# Shaping a minibinder against the glycine cleavage system H protein

The target is the glycine cleavage system H protein: MNTPKELRYTKEHEWVRVEGENVRIGITDYAQSELGDIVFVELPEVGAEVTANEPFGSVESVKTVSELYAPISGTVVEVNEALNDHPEYVNESPYDKAWMIVVKPNDLSEIDNLLTAEQYEAMINEG

The starting design is a helical minibinder of 84 residues: SNEEFEEFAREALEFLKKVLAFVRKIPIDKLSKKELKELKIILRRAMYKARKVGRKVRSKELRREFEEVYEELLEIMREVVERL

The site on the target includes strand residues V39, F40, E42, E60 and S61, loop residues D37, I38 and V62, and a helical patch made of N84, D85, P87, E88 and N91. It mixes hydrophobic side chains with acidic ones.

All structures and binding effects described here are computed rather than measured. Each variant carries two script-chosen edits and is compared with the reference, meaning the best design so far. Edited positions always belong to the binder, and target residues are identified as such.

## Helix 2 and its neighbours

Variant 1 changes R to A at position 24, in helix 1, and E to K at position 65, in helix 3. The starting design has no reliable placement on the target, so none of its residues has assignable contacts. If these edits are made, predicted binding is comparable. The variant cannot be placed either, and the start remains the reference.

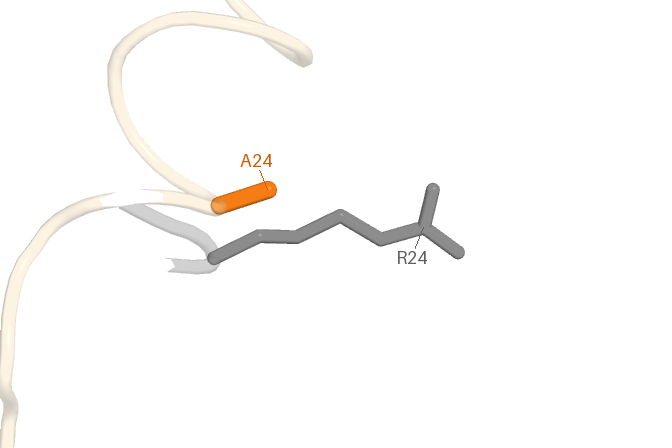
R to A at position 24, with no target residue near enough to draw; close-ups show old side chains in gray, new ones in orange and target residues in blue. Here and below, any dashes link polar atoms that lie close in one sampled model; a bond that most other predictions lack is treated as absent in the text.

Variant 2 changes R to W at position 44 and R to Y at position 51, both in helix 2. The pair is worth a look because it is predicted to impair binding. No dependable contacts explain this, although giving up positive charge may be costly against an acidic site.

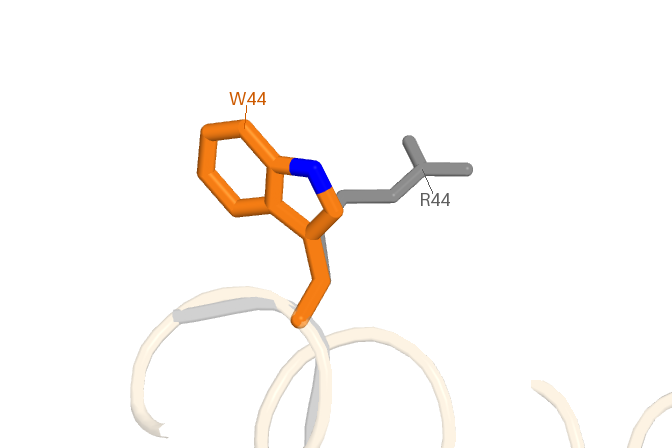
R to W at position 44, with no target residue close enough to show.

Variant 3 changes Y to F at position 48 and R to V at position 51. If tested, it should come out behind the reference. Its placement is again uncertain, but it shares the loss of R51 with variant 2, a tentative sign that this arginine is useful.

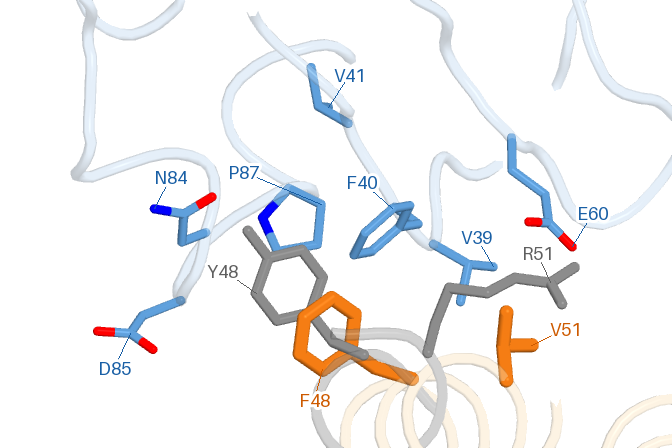
Y to F at position 48 and R to V at position 51, with target residues including V39, F40, E60 and N84.

Variant 4 changes R to Q at position 44 and Y to R at position 48. Modeling suggests that affinity stays about the same, still without a settled binding geometry. A positive charge has simply moved one turn along the helix, and neither edit is kept.

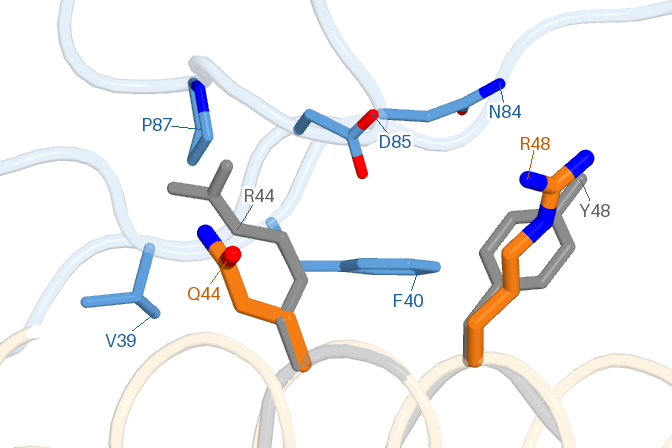
R to Q at position 44 and Y to R at position 48, with target V39, F40, N84, D85 and P87.

Variant 5 changes Y to N at position 48 and V to E at position 81, in helix 3. With these edits, binding is expected to be far better, and the variant becomes the reference.

The binder now has a defined seat. N48 hydrogen-bonds to the backbone of target V39 and N84 and rests against target P87. Its short amide can both donate and accept hydrogen bonds, and plausibly links these two stretches of target where a tyrosine ring is too bulky. E81 touches target V62 but lies near the like charge of target D37. That makes N48 the likelier source of the gain, though the edits are not separated.

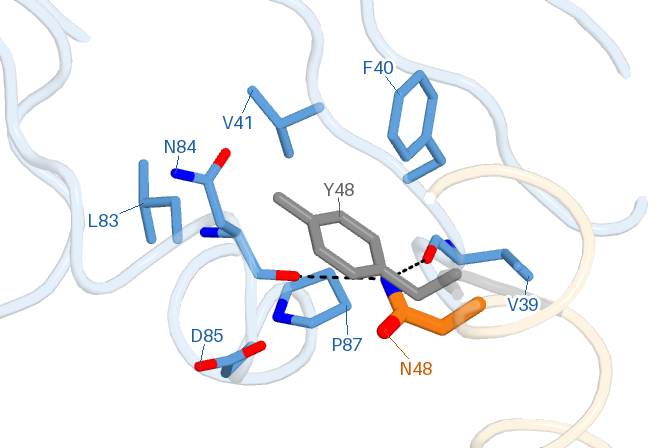
Y to N at position 48, with target residues including V39, N84 and P87.

## Around target F40 and V62

Variant 6 changes K to R at position 52 and M to L at position 77. K52 lies against target F40 and N84 and forms a salt bridge with target D85, while M77 touches target V62. The pair deserves attention because it is predicted to impair binding severely. The binder no longer docks reliably. Both edits preserve chemical class, so side-chain shape probably matters at one or both positions.

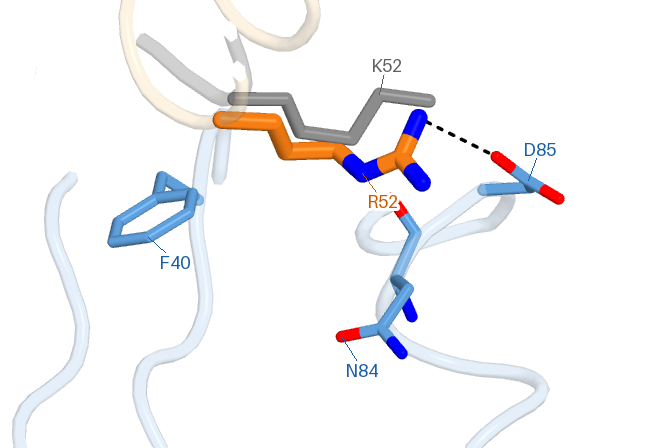
K to R at position 52, with target F40, N84 and D85.

Variant 7 changes R to F at position 51 and L to R at position 74. R51 contacts target F40 and forms a salt bridge with target E60, and L74 leans on target V62. If tested, this variant should fall far behind the reference. Its position becomes uncertain, perhaps because one edit removes a charge pair and the other puts a charge into a hydrophobic contact.

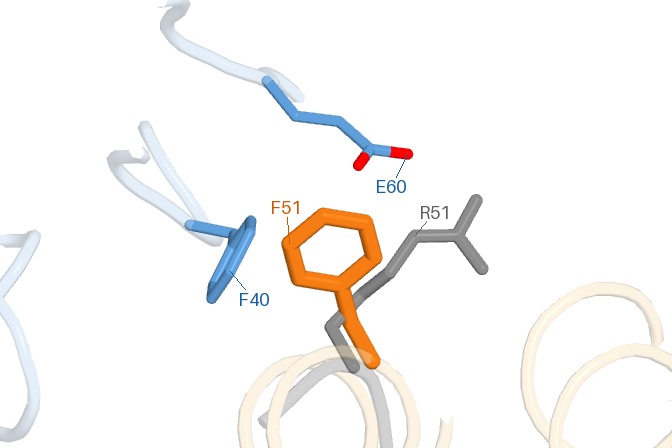
R to F at position 51, with target F40 and E60.

## The periphery and target V39

Variant 8 changes I to P at position 28, in a loop, and R to D at position 45, in helix 2. Neither original residue consistently touches the target. Modeling suggests that the binder retains its affinity, and the reference stays. The new residues make no lasting contact either, which may be why even a charge reversal passes quietly.

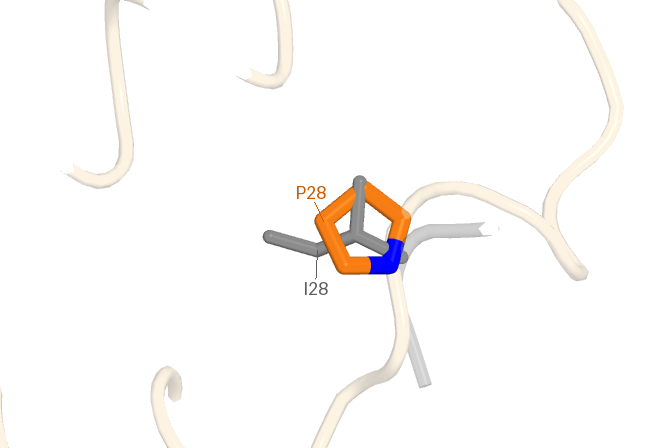
I to P at position 28, with no target residue within drawing range.

Variant 9 changes M to A at position 47 and E to D at position 67. M47 sits against target V39, whereas E67 has no regular partner on the target. If these edits are made, predicted binding is far better, and both are carried into the new reference.

A47 only grazes target V39, and D67 stays out of the interface. Elsewhere, Y70 and L74 now meet target V39, and K52 gains a hydrogen bond to the backbone of target N84. Target E60 loses its salt bridge with R55 and its packing with Y70. One reading is that trimming the methionine lets helix 3 settle against the target, although D67 may contribute indirectly.

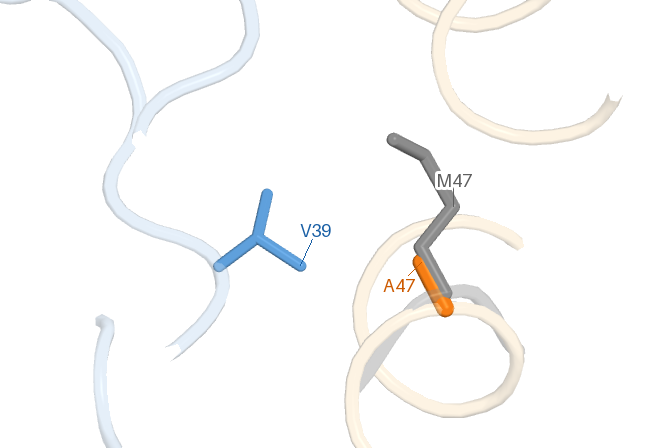
M to A at position 47, with target V39.

## The polar contacts and the packing beside them

Variant 10 changes R to K at position 44 and N to Y at position 48. R44 forms a salt bridge with target D37, touches target E88 and hydrogen-bonds to the backbone of target I38. N48 links the backbone of target V39 and N84. These edits are instructive because they sharply weaken predicted binding. No trustworthy docking remains, as in the earlier designs with Y48. Tyrosine probably cannot reproduce the amide's bonds, and lysine offers less hydrogen-bonding versatility than arginine.

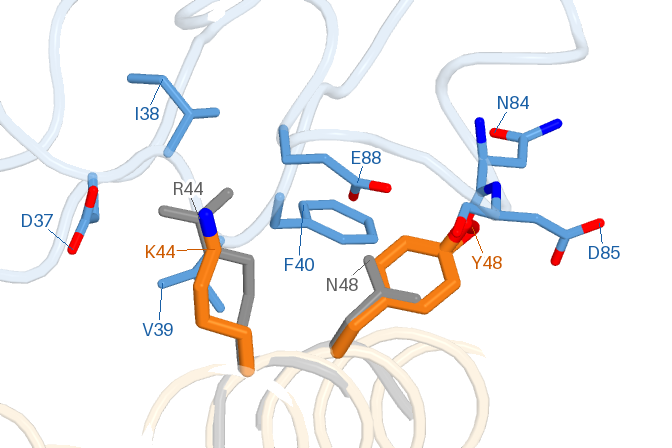
R to K at position 44 and N to Y at position 48, with target residues including D37, I38, V39 and N84.

Variant 11 changes R to Q at position 55 and R to M at position 78. R55 lies on target F40 and pairs with target E42, while R78 touches target V62 and hydrogen-bonds to its backbone. If tested, the variant should come out behind the reference. Q55 and M78 keep the packing, and R51 adds packing against target E60, but the salt bridge from position 55 and the backbone bond from position 78 are gone. Packing alone apparently does not make up for them.

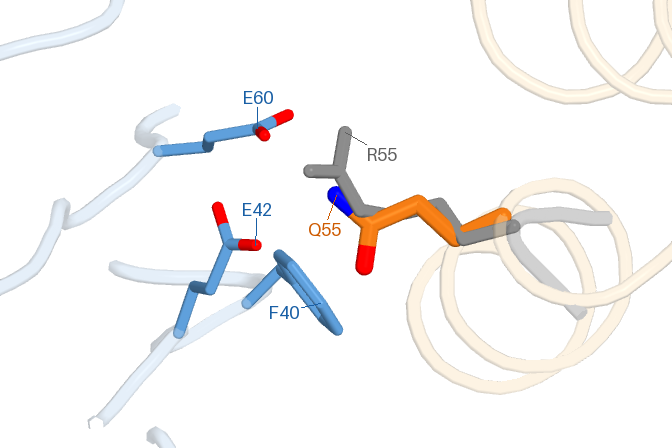
R to Q at position 55, with target F40, E42 and E60.

Variant 12 changes N to R at position 48 and M to F at position 77. N48 holds the target backbone beside target P87, and M77 covers target V39 and V62. Modeling suggests a large loss of affinity. The binder has no clear seat, possibly because a long arginine or a rigid ring crowds a close-fitting surface.

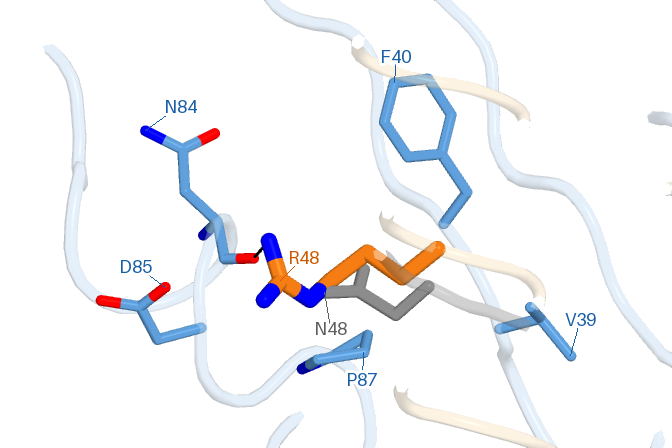
N to R at position 48, with target V39, F40, N84, D85 and P87.

Variant 13 changes A to M at position 47 and L to T at position 74. A47 just brushes target V39, while L74 contacts target V39 and V62. With these edits, binding is expected to be far poorer, and the docking becomes unreliable. M47 allows a defined complex in variant 5, so the shorter, more polar T74 probably bears some responsibility.

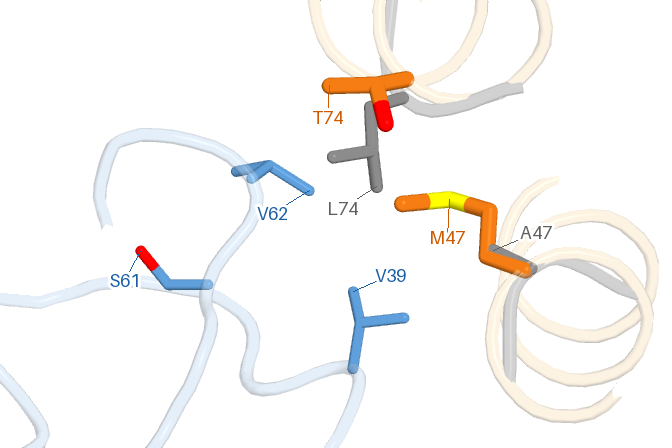
A to M at position 47 and L to T at position 74, with target V39, S61 and V62.

Variant 14 changes K to Y at position 40 and R to M at position 51. The binder's K40 forms a salt bridge with target D37, and R51 lies along target F40 to pair with target E60. The combination merits a look because it is predicted to damage binding greatly. New contacts cannot be assigned, but neither replacement is charged, so the loss of these salt bridges is a plausible cause.

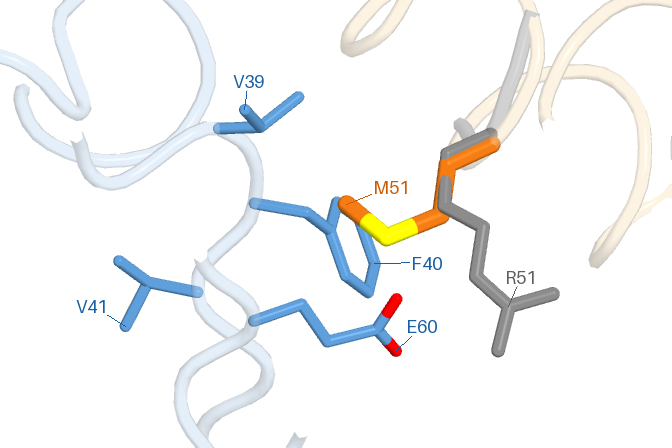
R to M at position 51, with target V39, F40, V41 and E60.

Variant 15 changes N to P at position 48 and R to Y at position 51, replacing the partners of the target backbone and of target E60, respectively. If tested, it should trail the reference by a wide margin. It finds no consistent orientation. Proline cannot donate a hydrogen bond and tends to distort helices, which may compound the lost charge.

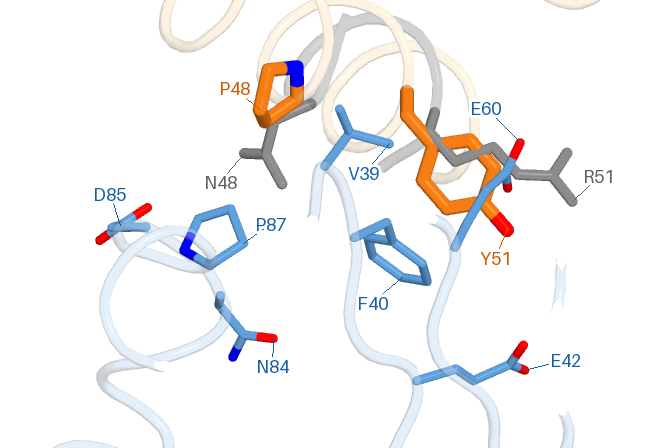
N to P at position 48 and R to Y at position 51, with target residues including V39, F40, E60 and N84.

Variant 16 changes A to G at position 47 and L to M at position 74. A47 scarcely reaches target V39, and L74 rests on target V39 and V62. Modeling suggests that affinity drops steeply, leaving no dependable contacts to inspect. Glycine may loosen helix 2, and methionine may fit less snugly than branched leucine.

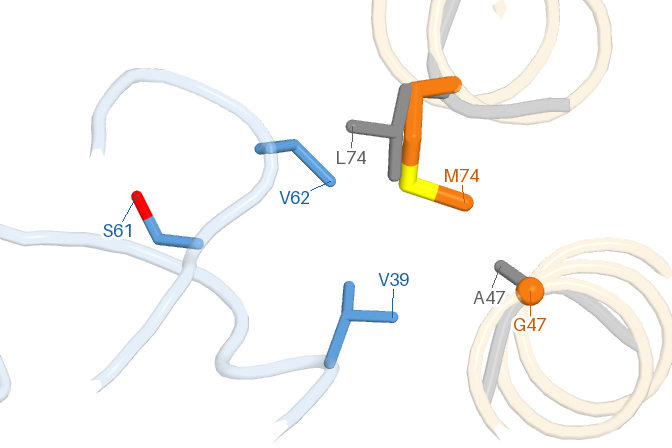
A to G at position 47 and L to M at position 74, with target V39, S61 and V62.

## The target's acidic side chains

Variant 17 changes R to H at position 51 and Y to L at position 70. R51 touches target F40 and Y70 touches target V39, and both engage target E60, by a salt bridge and a hydrogen bond respectively. If these edits are made, predicted binding is far poorer. H51 still meets target F40 but offers target E60 only a hydrogen bond, while L70 hardly reaches that glutamate and leaves target V39. The weaker polar interactions and the lost packing could each contribute.

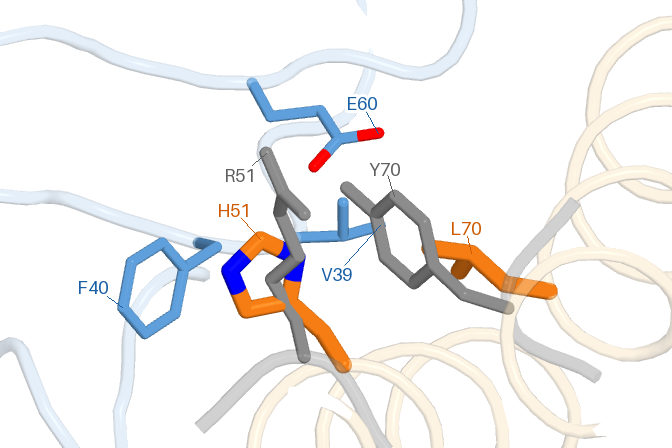
R to H at position 51 and Y to L at position 70, with target V39, F40 and E60.

Variant 18 changes R to V at position 51 and K to Y at position 52. Both original residues lie against target F40, with R51 pairing with target E60 and K52 engaging target D85 and the backbone of target N84. The pair is notable for a large predicted loss of binding. The complex is no longer well defined, probably because neutral replacements cannot answer those acids.

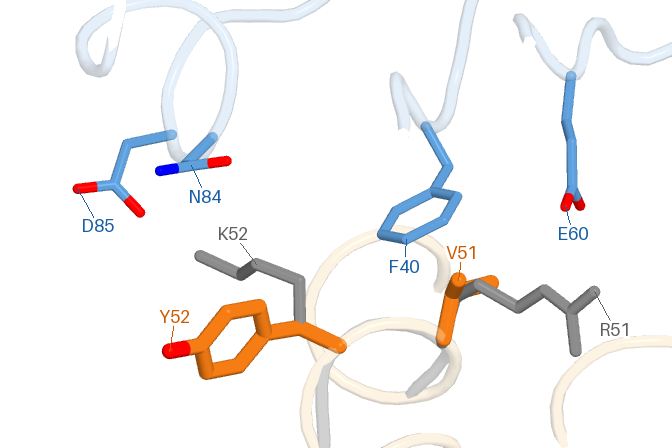
R to V at position 51 and K to Y at position 52, with target F40, E60, N84 and D85.

Variant 19 changes K to Y at position 40 and R to E at position 55, whose original residues form salt bridges with target D37 and E42, respectively. If tested, it should finish far behind the reference. No reliable placement emerges. A likely reason is that both attractions disappear and E55 may repel target E42.

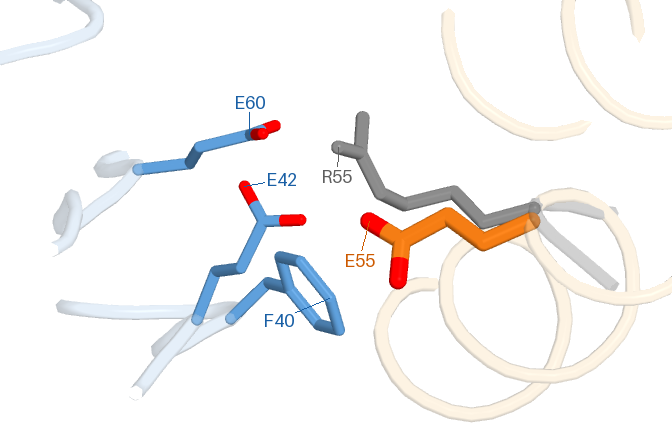
R to E at position 55, with target F40, E42 and E60.

## The whole interface

The best design is variant 9, predicted to bind far better than the start and to form a well-defined interface. It carries M to A at position 47, Y to N at position 48, E to D at position 67 and V to E at position 81.

Its sequence is: SNEEFEEFAREALEFLKKVLAFVRKIPIDKLSKKELKELKIILRRAANKARKVGRKVRSKELRREFDEVYEELLEIMREVEERL

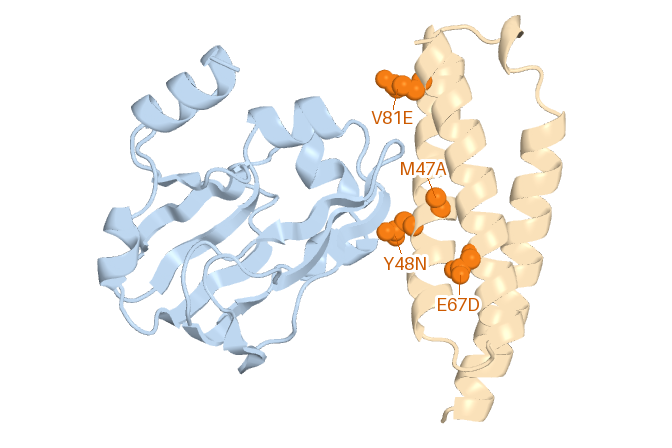
The final complex, with the target in pale blue, the binder in pale orange and side chains that differ from the start as orange spheres.

Because the edits come in pairs, preferences at single positions are inferences. Along helix 2, the predictions favor an asparagine at position 48 that bonds to the target backbone, with a small, helix-friendly alanine at 47. Around them they favor long, positive side chains: K40 and R44 for target D37, R51 for target E60, K52 for target D85 and R55 for target E42. The last three also lie against target F40.

On helix 3, they favor hydrophobic L74 and M77 over target V39 and V62, flanked by residues that both pack and hydrogen-bond: Y70 at target V39 and E60, and R78 at target V62. E81 remains near the like charge of target D37, and neither it nor D67 has a demonstrated benefit of its own.

The predictions argue against neutralizing or reversing the positive charges that face the target, placing bulky residues at 47 or 48, and putting glycine or proline in the middle of helix 2. They also disfavor polar or charged residues at 74, and suggest caution even with conservative swaps among the contact residues.